Tuning a helical minibinder against an HK97 gp10 family phage protein

The target, a bacterial HK97 gp10 family phage protein: MKAIDQSLENLLDLNGERIVIDESLGLWVKFEVIKTSNRHQGIKYSLTLHDKSKKRIMGFDNSHEIEYGAKRGVRPERTFDHWHYDENDKGRPYHYINPGQLLEDFWKEVDKRVEALKESK

The starting binder, 89 residues long: MSREERRRRLREIRRERREQRRAYRRVLRILRRILRRLAEALEAGEGDEEEIAEILEEYEVALDHLRRVRAAARRNGAALDEEEEALAQ

Here is the predicted structure of the unmutated complex.
Amino acid sequence: MKAIDQSLENLLDLNGERIVIDESLGLWVKFEVIKTSNRHQGIKYSLTLHDKSKKRIMGFDNSHEIEYGAKRGVRPERTFDHWHYDENDKGRPYHYINPGQLLEDFWKEVDKRVEALKESK
Amino acid sequence: MSREERRRRLREIRRERREQRRAYRRVLRILRRILRRLAEALEAGEGDEEEIAEILEEYEVALDHLRRVRAAARRNGAALDEEEEALAQ
């Protein structure tokens, strides 16, 4: 079995996991990962951070295509894999080499967002 | 609190505990898969240093996930125990 396939199995095992990470701030994360032939590397994923109102306040996903980087004289980049820095961000291209990197990057952004929220209190 | 609100909250507490247990079991399954993969790579005898390094990186990521699941379970478990105790009074 190829190494990438075993790493994908790890992500697939997380499908449906929800974890309350800060009860007082009402913060929780959700993992959705399913097999599909319609995406590069064979998965459709959504790794998201939510608040009490169930609003997504940060996330990594490939559920829909975005356009990024439109400038005068420059064609925008079209991509499915992207991430959202906050609830207002329409998405930025995201690229990972292996599925472990995706999970690691997600947790790093969770930490950054949680820290920012605690400092504003 | 009405009796119906109390029953609803107790059901939510039980659901949250089940979700914590499932998250713990998922990461243990992931860790076992990674360790099996490492053993296979070492038994192959040709030792691709890059492959072994990649497996070890995945192991560290999975351990970090486990730590977060355990920390969340401890925080939620304590809060749920306190709430469940209050509902019993």
């Amino acid at each position: 079995m190829k190494a990438i396939d075993q790493s994908l199995e790890n992500l697939l095992d997380l499908n449906g996991e929800r974890i309350v990470i800060d009860e007082s701030l009402g913060l929780w994360v959700k993992f959705e990962v399913i097999k599909t032939s319609n995406r590069h590397q064979g998965i459709k994923y959504s790794l998201t951070l939510h608040d009490k109102s169930k609003k997504r306040i940060m996330g990594f996903d490939n559920s829909h295509e975005i356009e990024y980087g439109a400038k005068r004289g420059v064609r925008p980049e079209r991509t499915f894999d992207h991430w959202h820095y906050d609830e207002n961000d329409k998405g930025r291209p995201y690229h990972y080499i292996n599925p472990g990197q995706l999970l690691e990057d997600f947790w790093k952004e969770v930490d950054k967002r949680v820290e920012a929220l605690k400092e504003s209190k | 609190m009405s009796r119906e609100e109390r029953r609803r909250r107790l059901r939510e507490i039980r659901r949250e505990r089940r979700e914590q247990r499932r998250a713990y079991r998922r990461v243990l399954r992931i860790l076992r898969r990674i360790l099996r993969r490492l053993a296979e790579a070492l038994e192959a005898g040709e030792g691709d240093e890059e492959e072994i390094a990649e497996i070890l990186e995945e192991y560290e990521v999975a351990l970090d996930h486990l730590r977060r699941v355990r920390a969340a379970a401890r925080r939620n478990g304590a809060a749920l125990d306190e709430e469940e105790e209050a509902l019993a009074q």

The binder meets the target with two helices. The first lies along the target's Gln6, Glu9, Asn10, Asp13 and Leu14 and reaches strand residue Glu17. The second faces the target's Leu103, Glu104, Trp107 and Asp111, then continues toward strand residues Val20 and Ile21. Every structure here is computed, and every verdict on binding is a prediction from those models, with nothing measured.

1. The first change is p.Glu19Pro, in helix 1, where the glutamate only grazes the target's Arg18. One would expect this variant to bind more weakly than the starting design. Proline makes no lasting contact, and it likely disturbs the helix while removing a negative charge near the arginine.

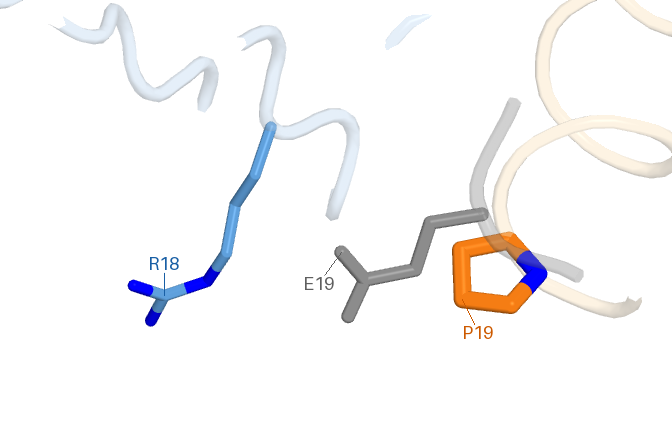
The p.Glu19Pro change beside target Arg18, with the old side chain gray, the new one orange and target residues blue. The close-ups each come from a single predicted structure, whose polar contacts are dashed; the discussion ignores those that don't recur across predictions.

2. Next, p.Ile30Lys replaces a helix 1 isoleucine that rests against the target's Asn10, Asp13 and Leu14. The prediction is that this leaves the binder holding on far less tightly, and the model cannot place it reliably. Despite the nearby aspartate, a charged lysine may be a poor substitute for a compact, greasy side chain.

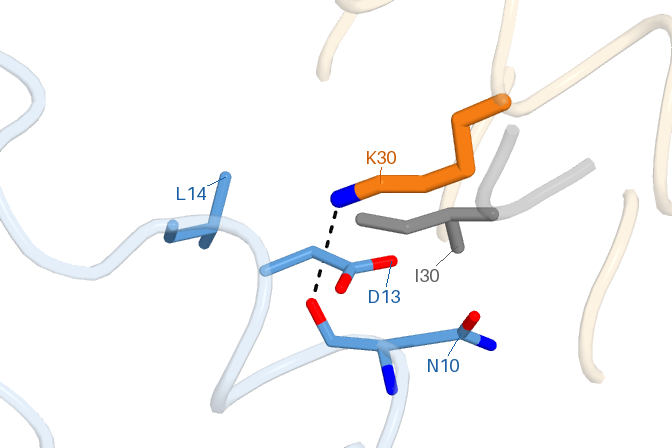
The p.Ile30Lys change with target Asn10, Asp13 and Leu14.

3. In helix 2, p.Glu60Arg alters a glutamate with no persistent target contact. By prediction, this variant should bind more tightly than the starting design. Arg60 forms a salt bridge with the target's Glu104, and the binder's Arg9 gains one with target Glu23. Reversing the charge near an acidic surface is the likely benefit, and the change is carried forward.

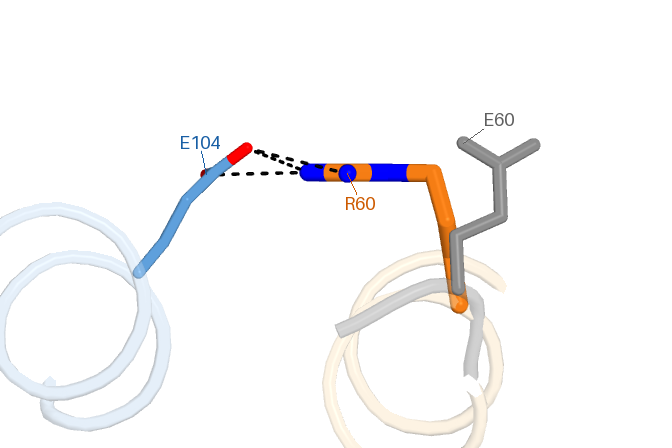
The p.Glu60Arg change with target Glu104.

4. One turn along, p.Asp64Asn changes an aspartate that just brushes the target's Trp107. Set against the best design so far, this variant is a stronger predicted binder. Asn64 lies against the target's Glu104 and hydrogen-bonds to it, while the binder's Glu57 no longer sits close to that same acid. The amide probably helps by keeping aspartate's size while trading its charge for a hydrogen-bond donor. It joins Arg60.

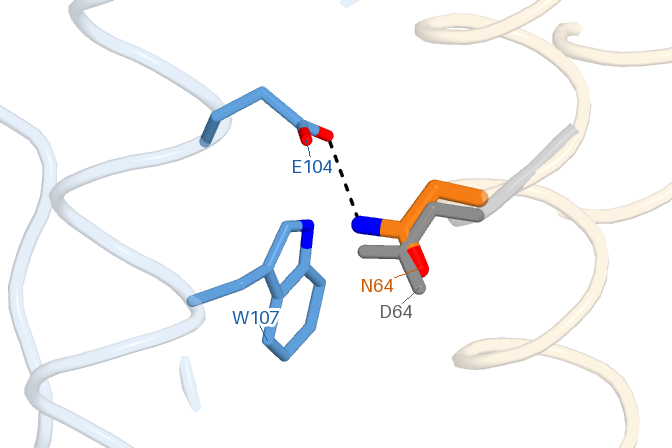
The p.Asp64Asn change with target Glu104 and Trp107.

5. The pair p.Arg60Lys + p.Asn76His alters two helix 2 residues: Arg60 bridges to the target's Glu104, and Asn76 hydrogen-bonds to the backbone of target Val20 and Glu23. One would expect weaker binding than with the best design so far. Lys60 makes no lasting contact, and His76 touches Val20 without those hydrogen bonds. Either loss could be responsible.

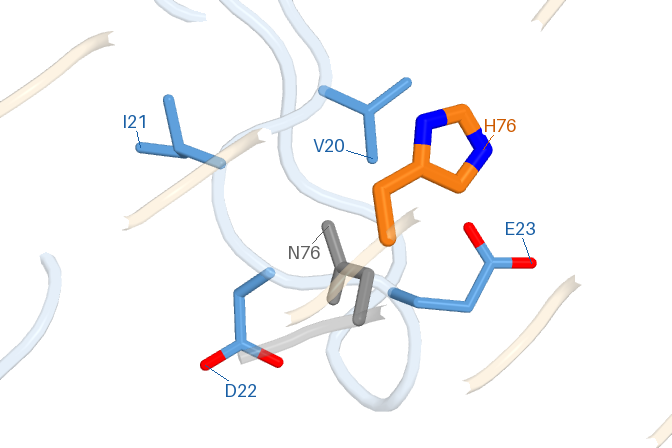
The p.Asn76His change with target Val20, Ile21, Asp22 and Glu23.

6. With p.Ala72Asn, the change falls on a helix 2 alanine that sits against the target's Ile21. The modelled binder probably binds far less tightly. Asn72 still touches Ile21, but the binder's Arg75 loses target Asp22 and its Asn76 loses target Glu23. A larger side chain may push this end of the helix off the target.

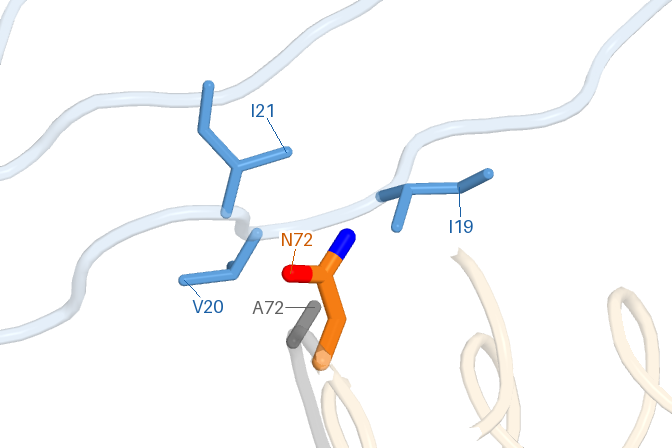
The p.Ala72Asn change with target Ile19, Val20 and Ile21.

7. Back in helix 1, p.Arg33Glu replaces an arginine that forms salt bridges with the target's Glu9 and Asp13 and hydrogen-bonds to its Asn10. This variant should bind less tightly than the best design so far, the model predicts. Glu33 manages only a faint touch on target Gln6, as might be expected of an acid facing an acidic patch.

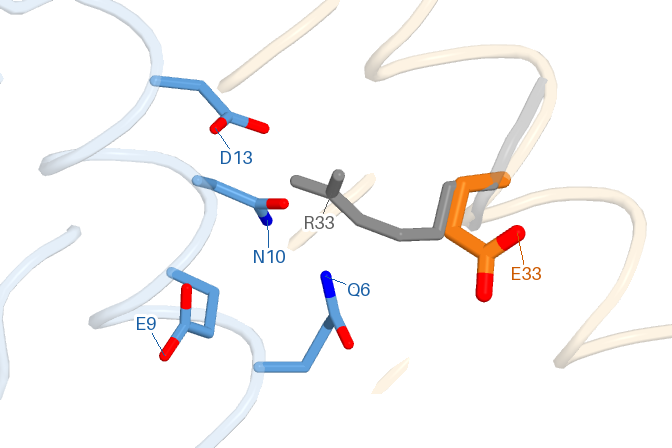
The p.Arg33Glu change with target Gln6, Glu9, Asn10 and Asp13.

8. In p.Ile30Phe + p.Arg37Met, helix 1 exchanges the isoleucine against target Asn10, Asp13 and Leu14, and an arginine hydrogen-bonded to target Gln6. Compared with the best design so far, this is a much weaker predicted binder. Phe30 keeps Asn10 and Leu14 but loses Asp13, and Met37 touches target Ala3 and Gln6 without the hydrogen bond. The ring may be too bulky, though the two effects cannot be separated.

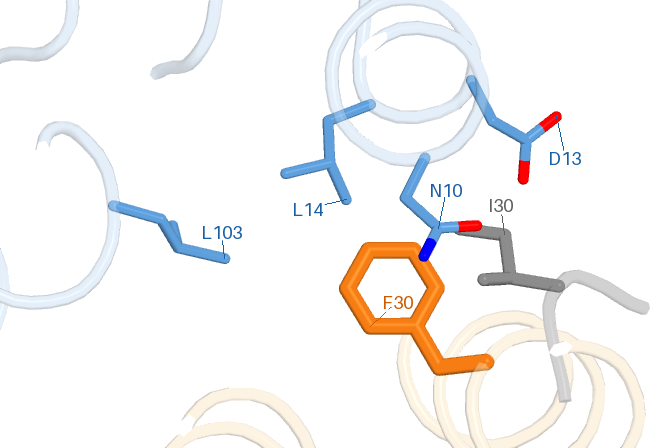
The p.Ile30Phe change with target Asn10, Asp13, Leu14 and Leu103.

9. The p.Glu19Ala variant revisits a glutamate that, in the best design so far, leans on the target's Arg18. One would expect it to bind more weakly. Ala19 hardly reaches the arginine. Since alanine suits a helix well, the missing charge or reach is the likelier cost.

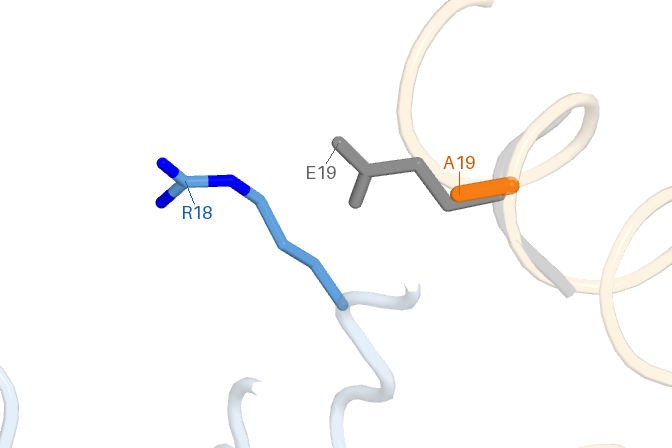
The p.Glu19Ala change with target Arg18.

10. At the same spot beside target Arg18, p.Glu19Asp shortens the acid by one carbon. This probably leaves predicted binding about as tight as before, and the binder keeps Glu19. Aspartate makes as little contact as alanine does, which suggests that negative charge matters more here than close packing.

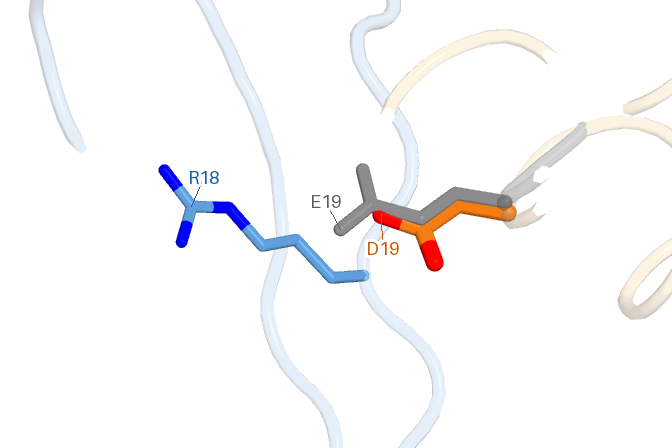
The p.Glu19Asp change with target Arg18.

11. The pair p.Ala72Leu + p.Asn76Met changes the alanine against target Ile21 and the asparagine bonded to the backbone of target Val20 and Glu23. In the model, this variant should bind far less tightly than the best design so far. Leu72 touches Ile21 and Met76 touches Glu23, but the backbone hydrogen bonds disappear, and the binder's Arg75 again loses target Asp22. Crowding at position 72 would fit variant 6, although Met76 may share the blame.

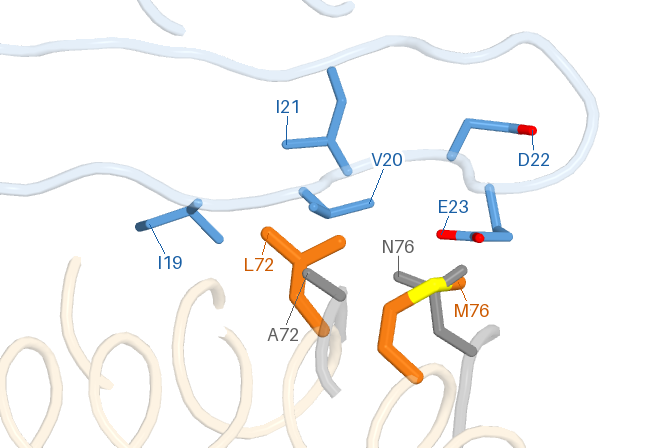
The p.Ala72Leu + p.Asn76Met changes with target Ile19, Val20, Ile21, Asp22 and Glu23.

12. The p.His65Ala change trims a helix 2 histidine that nestles among the target's Leu14, Phe31, Leu103 and Trp107, hydrogen-bonding to Trp107 and to target Glu17. Set against the best design so far, the variant is a far weaker predicted binder. No trustworthy bound arrangement emerges. Alanine presumably leaves this largely hydrophobic pocket empty and its polar partners unmatched.

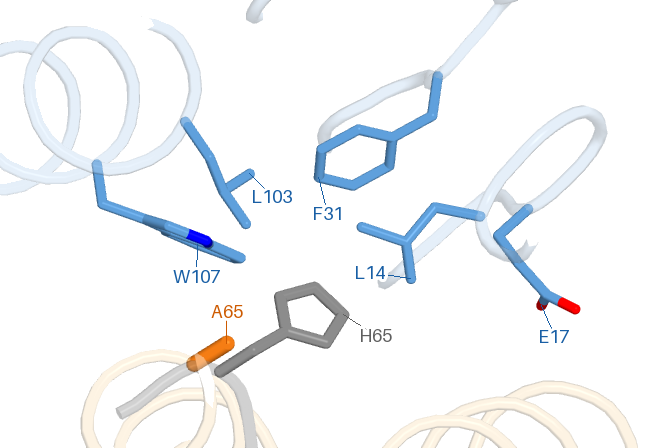
The p.His65Ala change with target Leu14, Glu17, Phe31, Leu103 and Trp107.

13. With p.His65Lys, the histidine in that pocket becomes a long, flexible amine. One would expect much weaker binding than with the best design so far. Again the model cannot settle on a placement. Length and a hydrogen-bond donor seem insufficient, perhaps because the pocket prefers a flat ring and resists a buried charge.

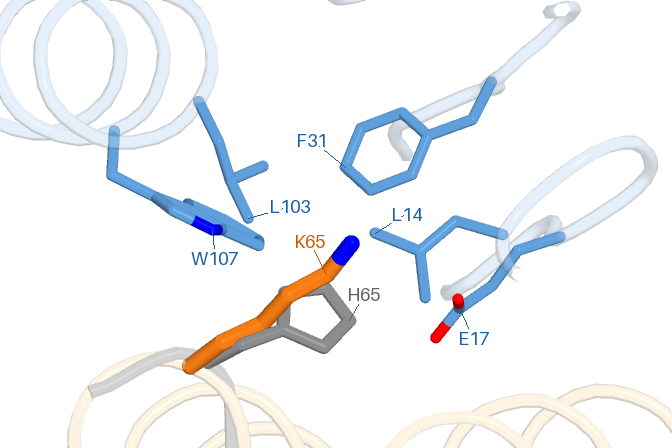
The p.His65Lys variant laid onto the earlier design's pose, with target Leu14, Glu17, Phe31, Leu103 and Trp107.

14. In helix 1, p.Glu16Ile + p.Ala23Arg replaces a glutamate touching target Val20, near target Glu23, and an alanine against target Glu17 and Ile19. The modelled binder probably holds the target far less tightly. Ile16 has no lasting contact, while Arg23 gains a salt bridge to Glu17 and a hydrogen bond to the backbone of target Arg18. Meanwhile the binder's Arg9, Glu19 and Arg26 each lose an interaction. The bulky arginine may displace the helix, but neither change is tested alone.

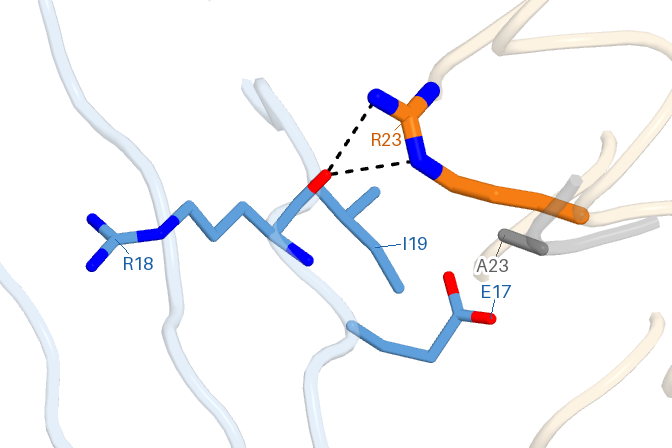
The p.Ala23Arg change with target Glu17, Arg18 and Ile19.

15. The pair p.Glu19Asp + p.Glu58Tyr alters the acid beside target Arg18 and a helix 2 glutamate hydrogen-bonded to target Ser7 and Asn10. By prediction, it should bind about as well as the best design so far, which stays in place. Asp19 touches Arg18, and Tyr58 lies against target Ala3 and Ser7. With p.Glu19Asp neutral alone, tyrosine's packing plausibly offsets the lost hydrogen bonds.

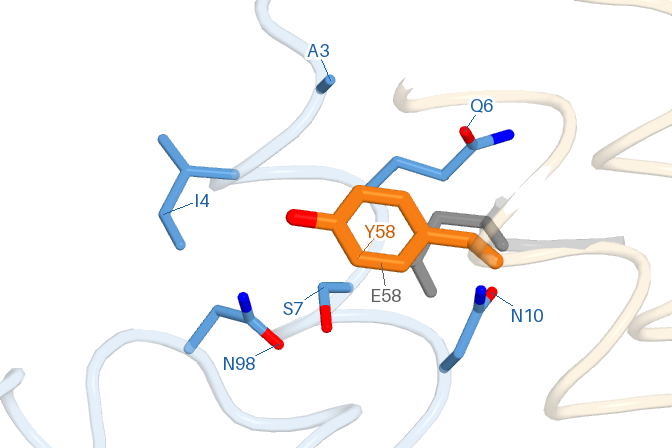
The p.Glu58Tyr change with target Ala3, Ile4, Gln6, Ser7, Asn10 and Asn98.

16. In p.Arg26Met + p.Glu58Asn, the same glutamate changes along with a helix 1 arginine that touches target Glu17 and hydrogen-bonds to the backbone of target Asn15. Set against the best design so far, this is a stronger predicted binder. Met26 lies across target Asp13 and Glu17, while Asn58 touches Ser7 and hydrogen-bonds to the backbone of target Ala3, as the binder's Glu51 now does too. A better fit along the target's first helix may explain the gain, though neither change can be credited alone. Both are carried forward.

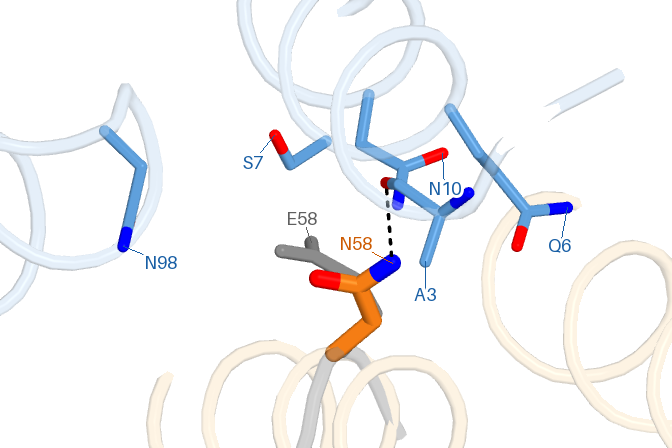
The p.Glu58Asn change with target Ala3, Gln6, Ser7, Asn10 and Asn98.

17. The pair p.Glu16Ser + p.Arg68His changes the glutamate on target Val20 and a helix 2 arginine that rests on target Trp107 and bridges to target Asp111. One would expect binding about as tight as with the best design so far, and neither change is kept. Ser16 only grazes Val20, while His68 touches both of the arginine's partners and hydrogen-bonds to Asp111. Histidine seems able to do a similar job, unless the two changes offset each other.

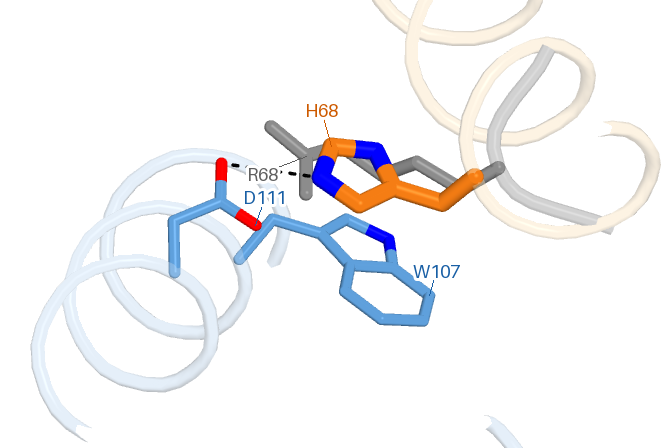
The p.Arg68His change with target Trp107 and Asp111.

18. Early in helix 2, p.Glu51Leu + p.Glu54Ala removes two glutamates, the first hydrogen-bonded to the backbone of target Ala3 and the second just brushing that residue. Predicted binding probably stays about the same, so the pair is not adopted. Both new side chains scarcely reach Ala3. The lost hydrogen bond may be worth little, or may be balanced by a new salt bridge from the binder's Arg37 to target Glu9.

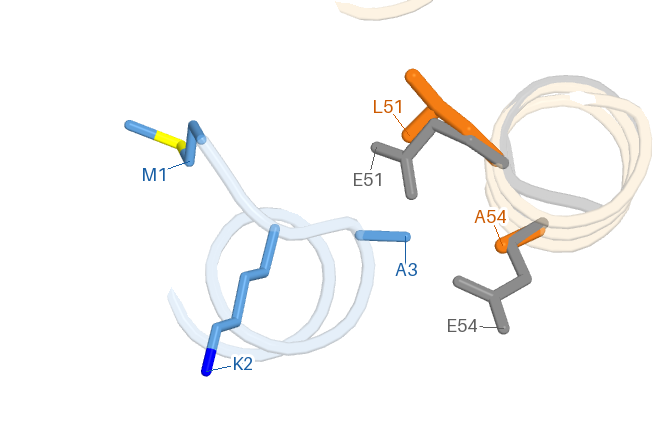
The p.Glu51Leu + p.Glu54Ala changes with target Met1, Lys2 and Ala3.

19. The p.Glu54Arg change reverses the charge of the glutamate that skims target Ala3. This variant should bind about as well as the best design so far, by prediction, and is not kept. Arg54 makes equally little contact, suggesting that the position lies too near the rim for its charge to matter.

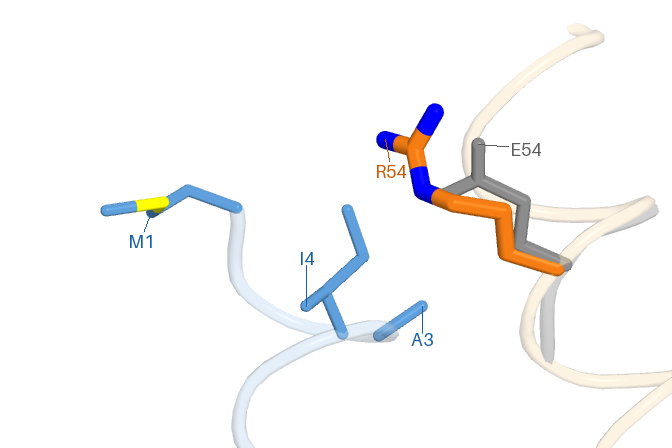
The p.Glu54Arg change with target Met1, Ala3 and Ile4.

The best design overall is variant 16, carrying p.Arg26Met + p.Glu58Asn + p.Glu60Arg + p.Asp64Asn. Its interface is modelled with confidence, and it is predicted to bind far better than the starting design.

Its sequence: MSREERRRRLREIRRERREQRRAYRMVLRILRRILRRLAEALEAGEGDEEEIAEILENYRVALNHLRRVRAAARRNGAALDEEEEALAQ

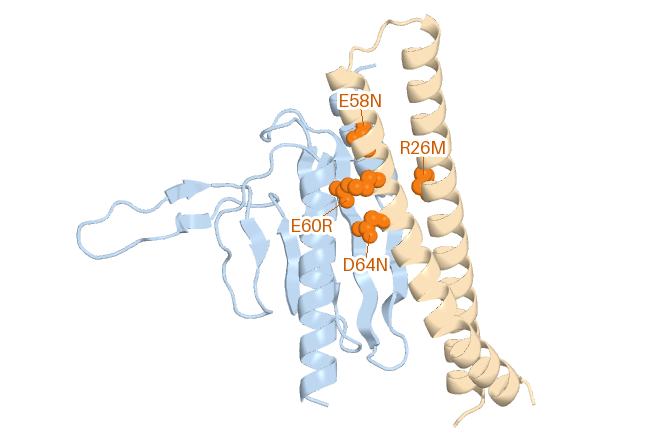
The final complex, with the target pale blue, the binder pale orange and side chains that differ from the start as orange spheres.

The predictions favor a binder built around His65, whose ring fills the pocket formed by the target's Leu14, Phe31, Leu103 and Trp107, and Ile30, a compact hydrophobic residue against the target's first helix. They favor alanine at binder position 72, facing target Ile21, and possibly at 23, facing target Ile19. Asn76 appears useful for its hydrogen bonds to the target backbone.

Around this core, the models favor positive charges and hydrogen-bond donors opposite the target's acids: Arg33 toward Asp13, Arg60 and Asn64 toward Glu104, and arginine or perhaps histidine at 68 toward Asp111. Binder position 19, beside target Arg18, prefers an acid. Met26 and Asn58 are favored as a pair, while positions 51 and 54 look tolerant.

The predictions argue against acids at binder positions 33, 60 and 64, lysine at 30 or 65, an emptied histidine pocket, proline at 19 and added bulk at 72.